The binder covered a surface formed by a helical stretch near the N-terminus of the target, the turn that follows it, and a loop from later in the chain. The target was an HTH luxR-type domain-containing protein from leotiomyceta, possibly a single domain of it, and the binder was a nanobody. All structures and binding outcomes described here came from computation, not measurement.

Target sequence: MAPHDSATRAQVVALKVFGASNEDIEQQTGIKARTVNSIYDRAIQRGFNPYAEHPIVYNIHVEDAPRSGRP

Starting nanobody: QVQLQESGGGLVQAGGSLRLSCAVSGSIFSLNIMDWYRQAPGKQRELVASLRGNGDTYYADSVKGRFTITRDNAKNTVYLQMNSLKPEDTAVYYCHAYVLLSISLLEYEEYWGQGTQVTVSS

Folding the sequences together gives this model.
Amino acid sequence: MAPHDSATRAQVVALKVFGASNEDIEQQTGIKARTVNSIYDRAIQRGFNPYAEHPIVYNIHVEDAPRSGRP
Amino acid sequence: QVQLQESGGGLVQAGGSLRLSCAVSGSIFSLNIMDWYRQAPGKQRELVASLRGNGDTYYADSVKGRFTITRDNAKNTVYLQMNSLKPEDTAVYYCHAYVLLSISLLEYEEYWGQGTQVTVSS
Repeated sequence: MAPHDSATRAQVVALKVFGASNEDIEQQTGIKARTVNSIYDRAIQRGFNPYAEHPIVYNIHVEDAPRSGRP
Repeated sequence: QVQLQESGGGLVQAGGSLRLSCAVSGSIFSLNIMDWYRQAPGKQRELVASLRGNGDTYYADSVKGRFTITRDNAKNTVYLQMNSLKPEDTAVYYCHAYVLLSISLLEYEEYWGQGTQVTVSS
């Protein structure tokens, strides 16, 4: 399945934080259940703290890698 | 409207146990984060334990193996079982919840209880 945009990935992260199953997240977002975990794990690696008092998802947590700008 | 009411705090000797309860009244929790926080005087409030709607749990390193968070859906009550208590566990303990609205992830409601004092004597 092609990658989803960052807004959809932010939705995946938030739904994981609130305890939705990967199956429910797939139904809500179209992102395959196995991809849900890798999106969430990547957000964690990039500094998302799911146990902060206010667990806010920022673009850096879910954005695509920069496109190579090689000439 | 959701209301959270803690109970079960008190004075206990080191090595003892307490069970805190958080009675939840009001709305039904379909997708919820249920937490216990604590705050000692002069310190920042810290997350102690969290229970997600799917059953996943989290514990702060300082309490792992000693504290257990559980939920009784029939009674709409969340518990924190605290074993092997230490003086460092002395704090006001707060029940905390997020309720996720069904349409938007940017739309959630945050609720706090009033707090219950736990004092662990040496």

Residues were numbered sequentially along each chain, without an antibody numbering scheme. At the outset, the nanobody's Ile33, Tyr98, Leu100 and Tyr108 surrounded the target's Phe18. Its Leu47, Arg52 and Tyr58 met target Tyr51, and framework Arg45 formed a salt bridge with target Glu53. Each step mutated the parent sequence, meaning the best nanobody so far.

The first step, I103V, shortened a CDR3 residue that had no stable contact with the target. The modelled interaction became stronger, and the mutation was kept. Val103 lay against target Gln11 and Leu15, while the binder's Leu100 reached target Ala14, Leu106 reached Ala10 and Tyr98 reached His54, although Ile33 left Val17. The smaller side chain probably let the loop settle against the helix.

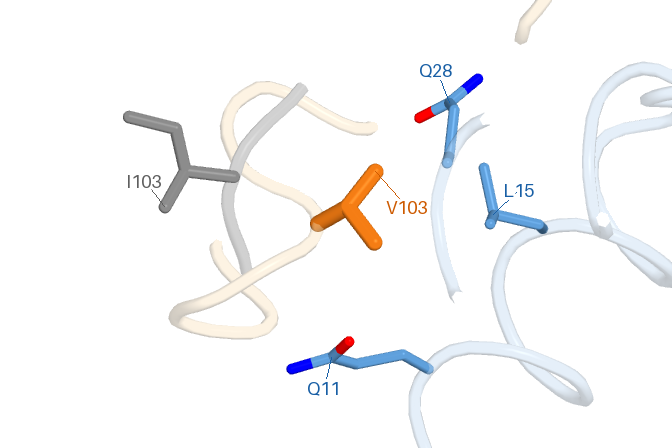
I103V near target Gln11, Leu15 and Gln28, with the old side chain in gray, the new one in orange and target residues in blue. These views use one predicted model apiece and draw its polar contacts as dashes; the description keeps to bonds found in a majority of the models.

Y108F removed the hydroxyl from a CDR3 ring resting on target Phe18. This weakened the modelled interaction and was discarded. The ring still met Phe18, and binder Ile33 regained target Val17, but Leu100 lost Ala14. The contacts gave no clear role for the hydroxyl.

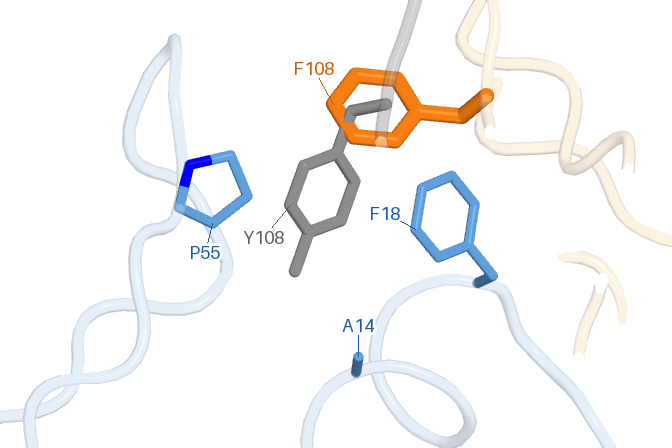
Y108F with target Ala14, Phe18 and Pro55.

E110I replaced a CDR3 glutamate that hydrogen-bonded to target His54 while lying near the like charge of target Glu53. The modelled interaction was weaker, so Glu110 stayed. Isoleucine touched His54 without bonding to it, and binder Leu100 again lost target Ala14. The hydrogen bond seemed to be worth more than relief from repulsion.

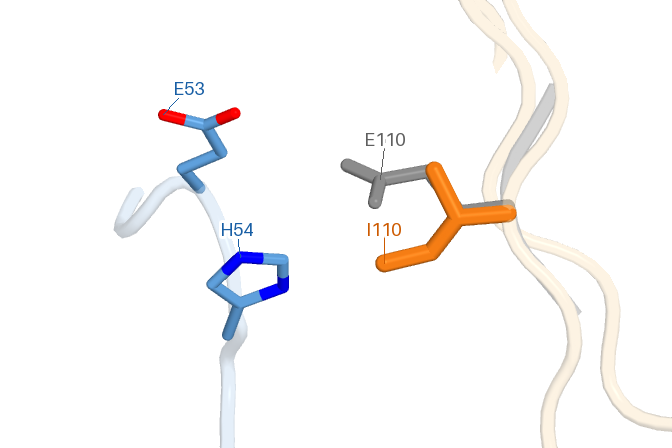
E110I with target Glu53 and His54.

E110H put a polar ring in place of the same His54-bonded glutamate. The modelled interaction again weakened. Histidine can form hydrogen bonds, but here it only leaned on target His54, suggesting that polarity alone was insufficient.

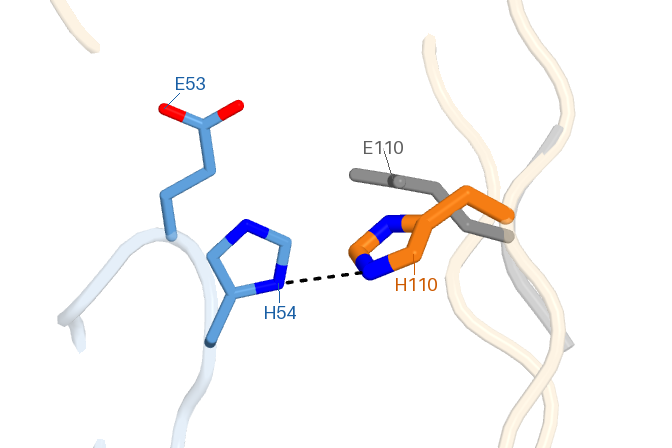
E110H with target Glu53 and His54.

In CDR1, L31F enlarged a residue lying on target Phe18 and Ala20. The strength of the modelled interaction hardly changed, and leucine was retained. Phenylalanine kept Ala20 and exchanged Phe18 for Leu15, apparently an even trade of hydrophobic contacts.

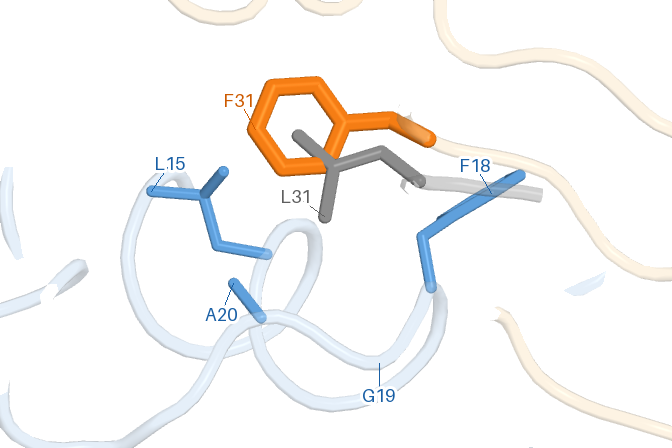
L31F with target Leu15, Phe18, Gly19 and Ala20.

Y98L altered a CDR3 residue in contact with target Phe18, His54 and Pro55. A stronger modelled interaction resulted, and Leu98 entered the parent sequence. Leucine kept Phe18 and Pro55 but gave up His54, and binder Leu100 lost target Ala14. Since contacts were lost, the gain perhaps reflected a better fit of the compact side chain between the two nonpolar rings.

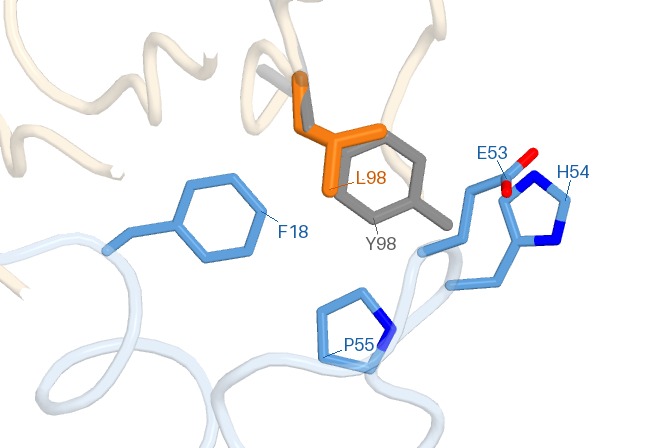
Y98L with target Phe18, Glu53, His54 and Pro55.

L98G then removed the side chain that bridged target Phe18 and Pro55. The modelled interaction became much weaker, and Leu98 remained. Glycine only grazed Phe18, and binder Glu110 no longer lay closely against target His54. A new backbone hydrogen bond from binder Asn32 to Phe18 did not compensate, probably because a hydrophobic space had been left empty.

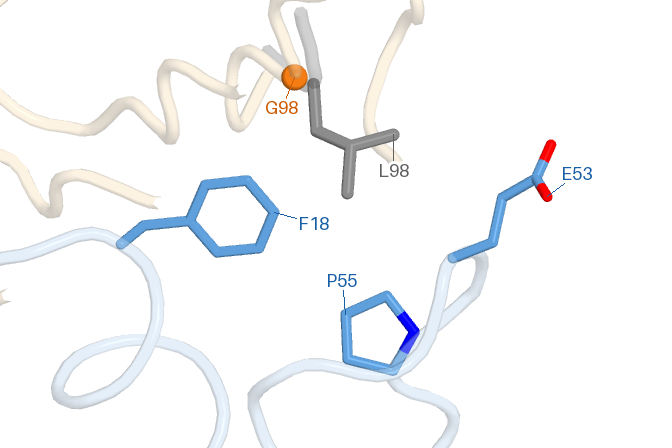
L98G with target Phe18, Glu53 and Pro55.

H96Y changed a residue at the base of CDR3 that made only marginal contact with target Glu53. It gave a weaker modelled interaction and was dropped. Tyr96 gained a hydrogen bond to the Glu53 backbone, so the contacts did not explain the loss, though the larger ring may have been hard to accommodate.

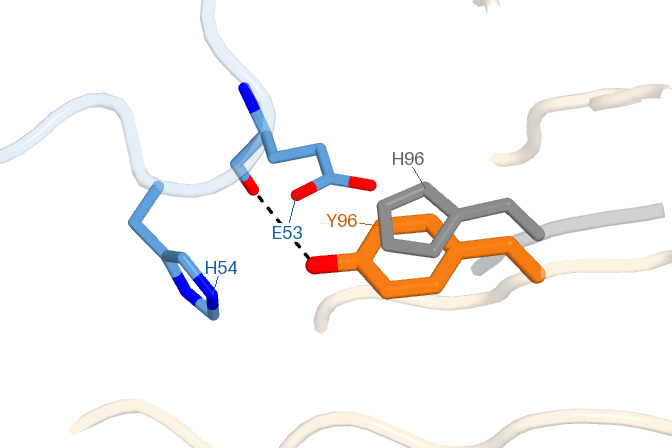
H96Y with target Glu53 and His54.

In CDR2, G53S added a small side chain where the binder had just brushed target Phe18 and Gly19. The modelled interaction strengthened greatly, and the mutation was carried forward. Ser53 formed a backbone-to-backbone hydrogen bond with Phe18. As this bond did not involve the hydroxyl, serine may have acted by restricting a flexible loop to a suitable conformation.

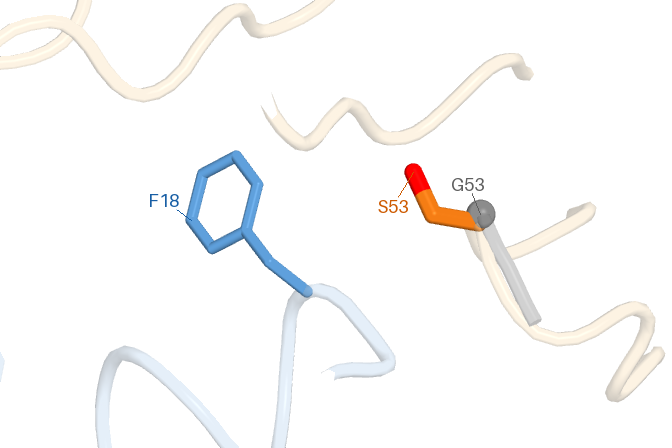
G53S with target Phe18.

E107R reversed the charge of a CDR3 residue with no lasting target contact. The modelled interaction was essentially unchanged, as was the parent sequence. Arginine found no partner either, so charge here probably mattered little.

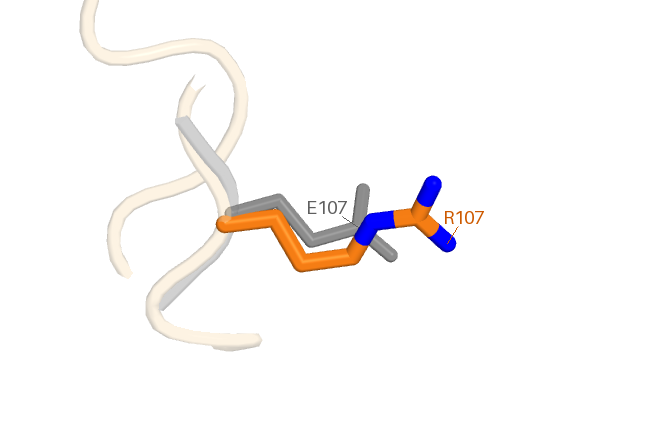
E107R, with no target residue close enough to be drawn.

V103Y placed a large ring where valine met target Gln11 and Leu15. The modelled interaction grew weaker, and valine was kept. Tyr103 touched target Leu15 and Gln28 and hydrogen-bonded through its backbone to Gln11, while binder Leu106 reached Ala14. These additions did not account for the loss, but valine's advantage over both isoleucine and tyrosine suggested a preference for small size.

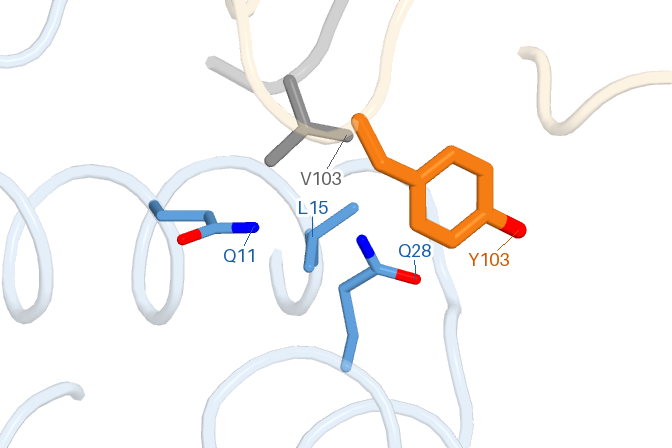
V103Y with target Gln11, Leu15 and Gln28.

L105G stripped the side chain from a CDR3 position that did not consistently touch the target. No appreciable change in the modelled interaction followed, and the mutation was not adopted. Glycine also stayed clear, implying that this leucine contributed little.

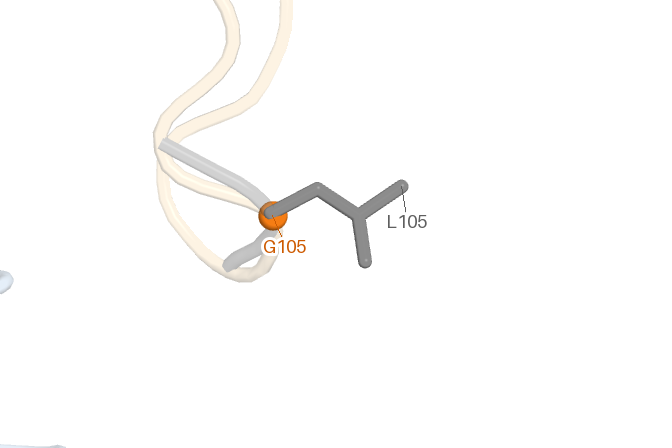
L105G, with no target residue near enough to show.

R52Y replaced a CDR2 arginine that lay on target Val17 and Tyr51 and hydrogen-bonded to the backbones of Val17 and Pro50. The modelled interaction weakened sharply, so arginine stayed. Tyrosine kept only the nonpolar contact with Val17, and the neighbouring bond between binder Ser53 and target Phe18 disappeared too. Arginine's long reach and guanidinium donors, well suited to backbone carbonyls, probably anchored the whole loop.

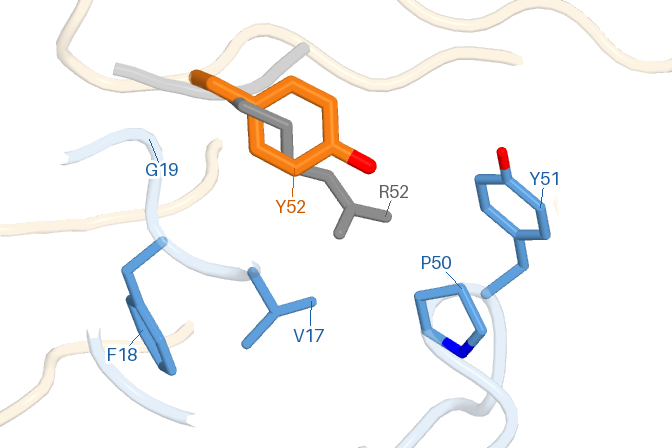
R52Y with target Val17, Phe18, Gly19, Pro50 and Tyr51.

S104R lengthened a CDR3 residue that skimmed target Gln11. The modelled interaction stayed about as strong, and serine was left in place. Arginine touched Gln11 just as lightly, presumably extending into solvent.

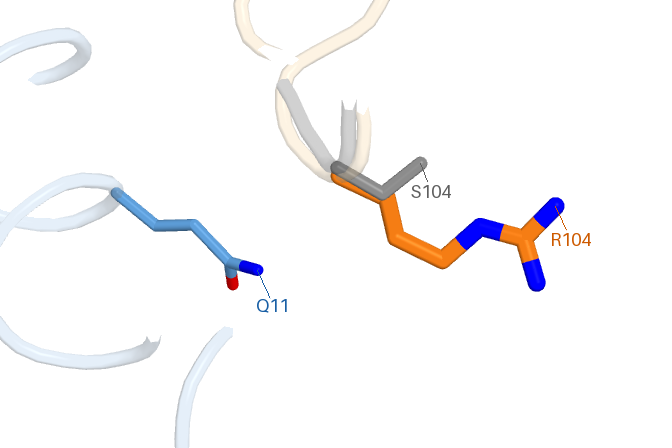
S104R with target Gln11.

L31R introduced a charge where leucine lay on target Phe18 and Ala20. The result was a weaker modelled interaction, and the mutation was set aside. Arginine contacted target Leu15 and Ala20 and formed a salt bridge with Asp24. Phenylalanine had also left Phe18 without penalty, so the likelier cost was placing a charge on a nonpolar patch.

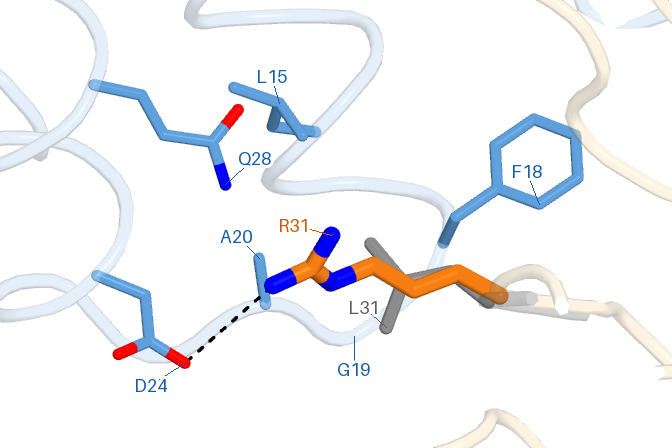
L31R with target Leu15, Phe18, Gly19, Ala20, Asp24 and Gln28.

Y58V shrank a CDR2 residue resting against target Tyr51. The modelled interaction lost strength, and Tyr58 was retained. Valine still reached Tyr51, but binder Leu47 no longer did, although Ile33 regained target Val17. The broad aromatic ring probably supported the packing around Tyr51 better.

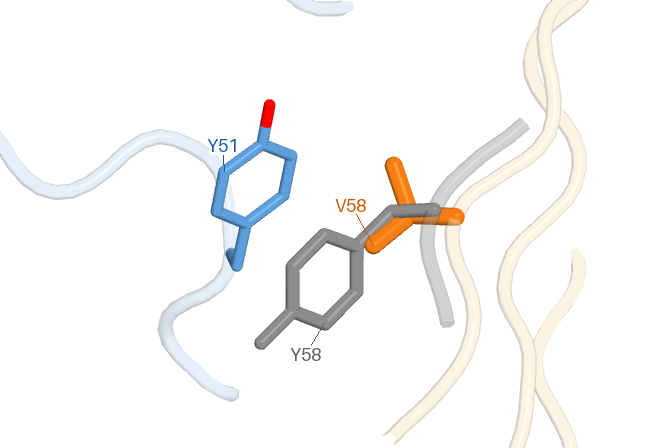
Y58V with target Tyr51.

I33L exchanged a CDR1 residue on target Phe18 for its isomer. The modelled interaction was far weaker, and isoleucine stayed. Leucine still touched Phe18, so the contacts left the drop unexplained. The site may depend on isoleucine's β-branched shape.

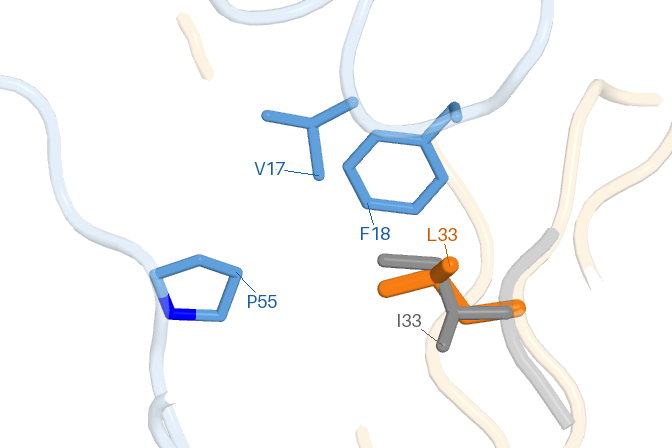
I33L with target Val17, Phe18 and Pro55.

E110V substituted a short nonpolar side chain for the glutamate that lay against and hydrogen-bonded to target His54, near Glu53. This made the modelled interaction weaker and was not kept. Valine scarcely reached His54 and, like isoleucine and histidine, lacked the hydrogen bond, which was the likely shared cause.

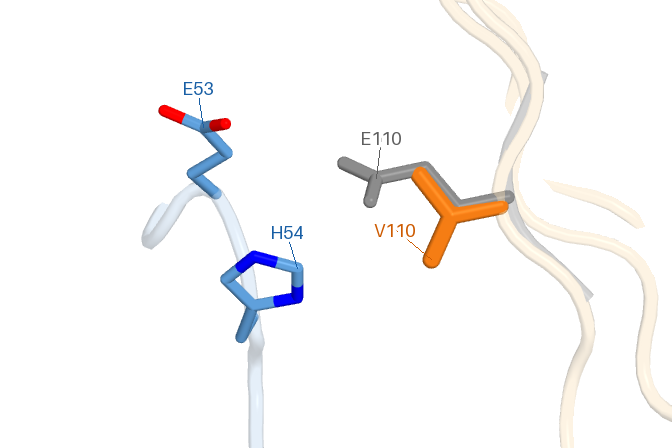
E110V with target Glu53 and His54.

The best design overall was G53S+Y98L+I103V. Its modelled interaction was much stronger than that of the starting nanobody, and its interface was predicted with confidence.

Final nanobody: QVQLQESGGGLVQAGGSLRLSCAVSGSIFSLNIMDWYRQAPGKQRELVASLRSNGDTYYADSVKGRFTITRDNAKNTVYLQMNSLKPEDTAVYYCHALVLLSVSLLEYEEYWGQGTQVTVSS

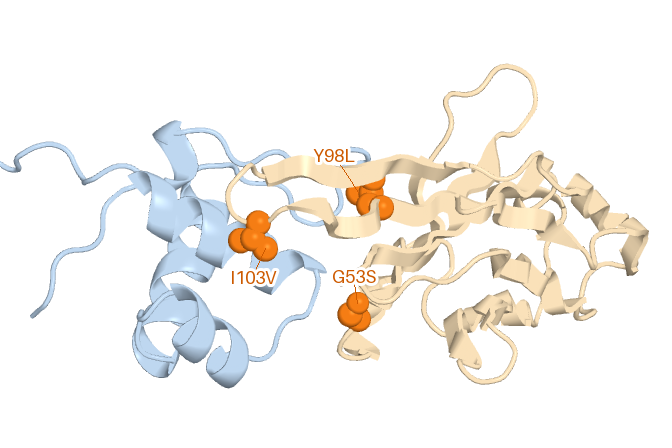
The final complex, with the target in pale blue, the binder in pale orange and the side chains of G53S+Y98L+I103V as orange spheres.

Taken together, the predictions favored a binder that enclosed target Phe18 with closely fitted side chains: isoleucine at position 33, leucine at 98, tyrosine at 108 and a hydrophobic residue at 31. In CDR2 they favored Arg52 bonding to the backbones of target Val17 and Pro50, Ser53 pairing with the Phe18 backbone, and aromatic Tyr58 against target Tyr51. In CDR3, a small valine at 103 suited target Gln11 and Leu15, and Glu110 was preferred at target His54 despite the nearby negative charge. The framework contacts of Tyr37, Arg45 and Trp112 with target Glu53 persisted but were not tested, while binder positions 104, 105 and 107 tolerated the changes tried.

The predictions disfavored emptying position 98, placing tyrosine at 96 or 103, putting arginine at 31, and giving up the hydrogen bonds of Arg52 or Glu110. Even conservative exchanges at 33 and 108 were costly, and an added hydrogen bond or salt bridge did not by itself ensure a stronger modelled interaction.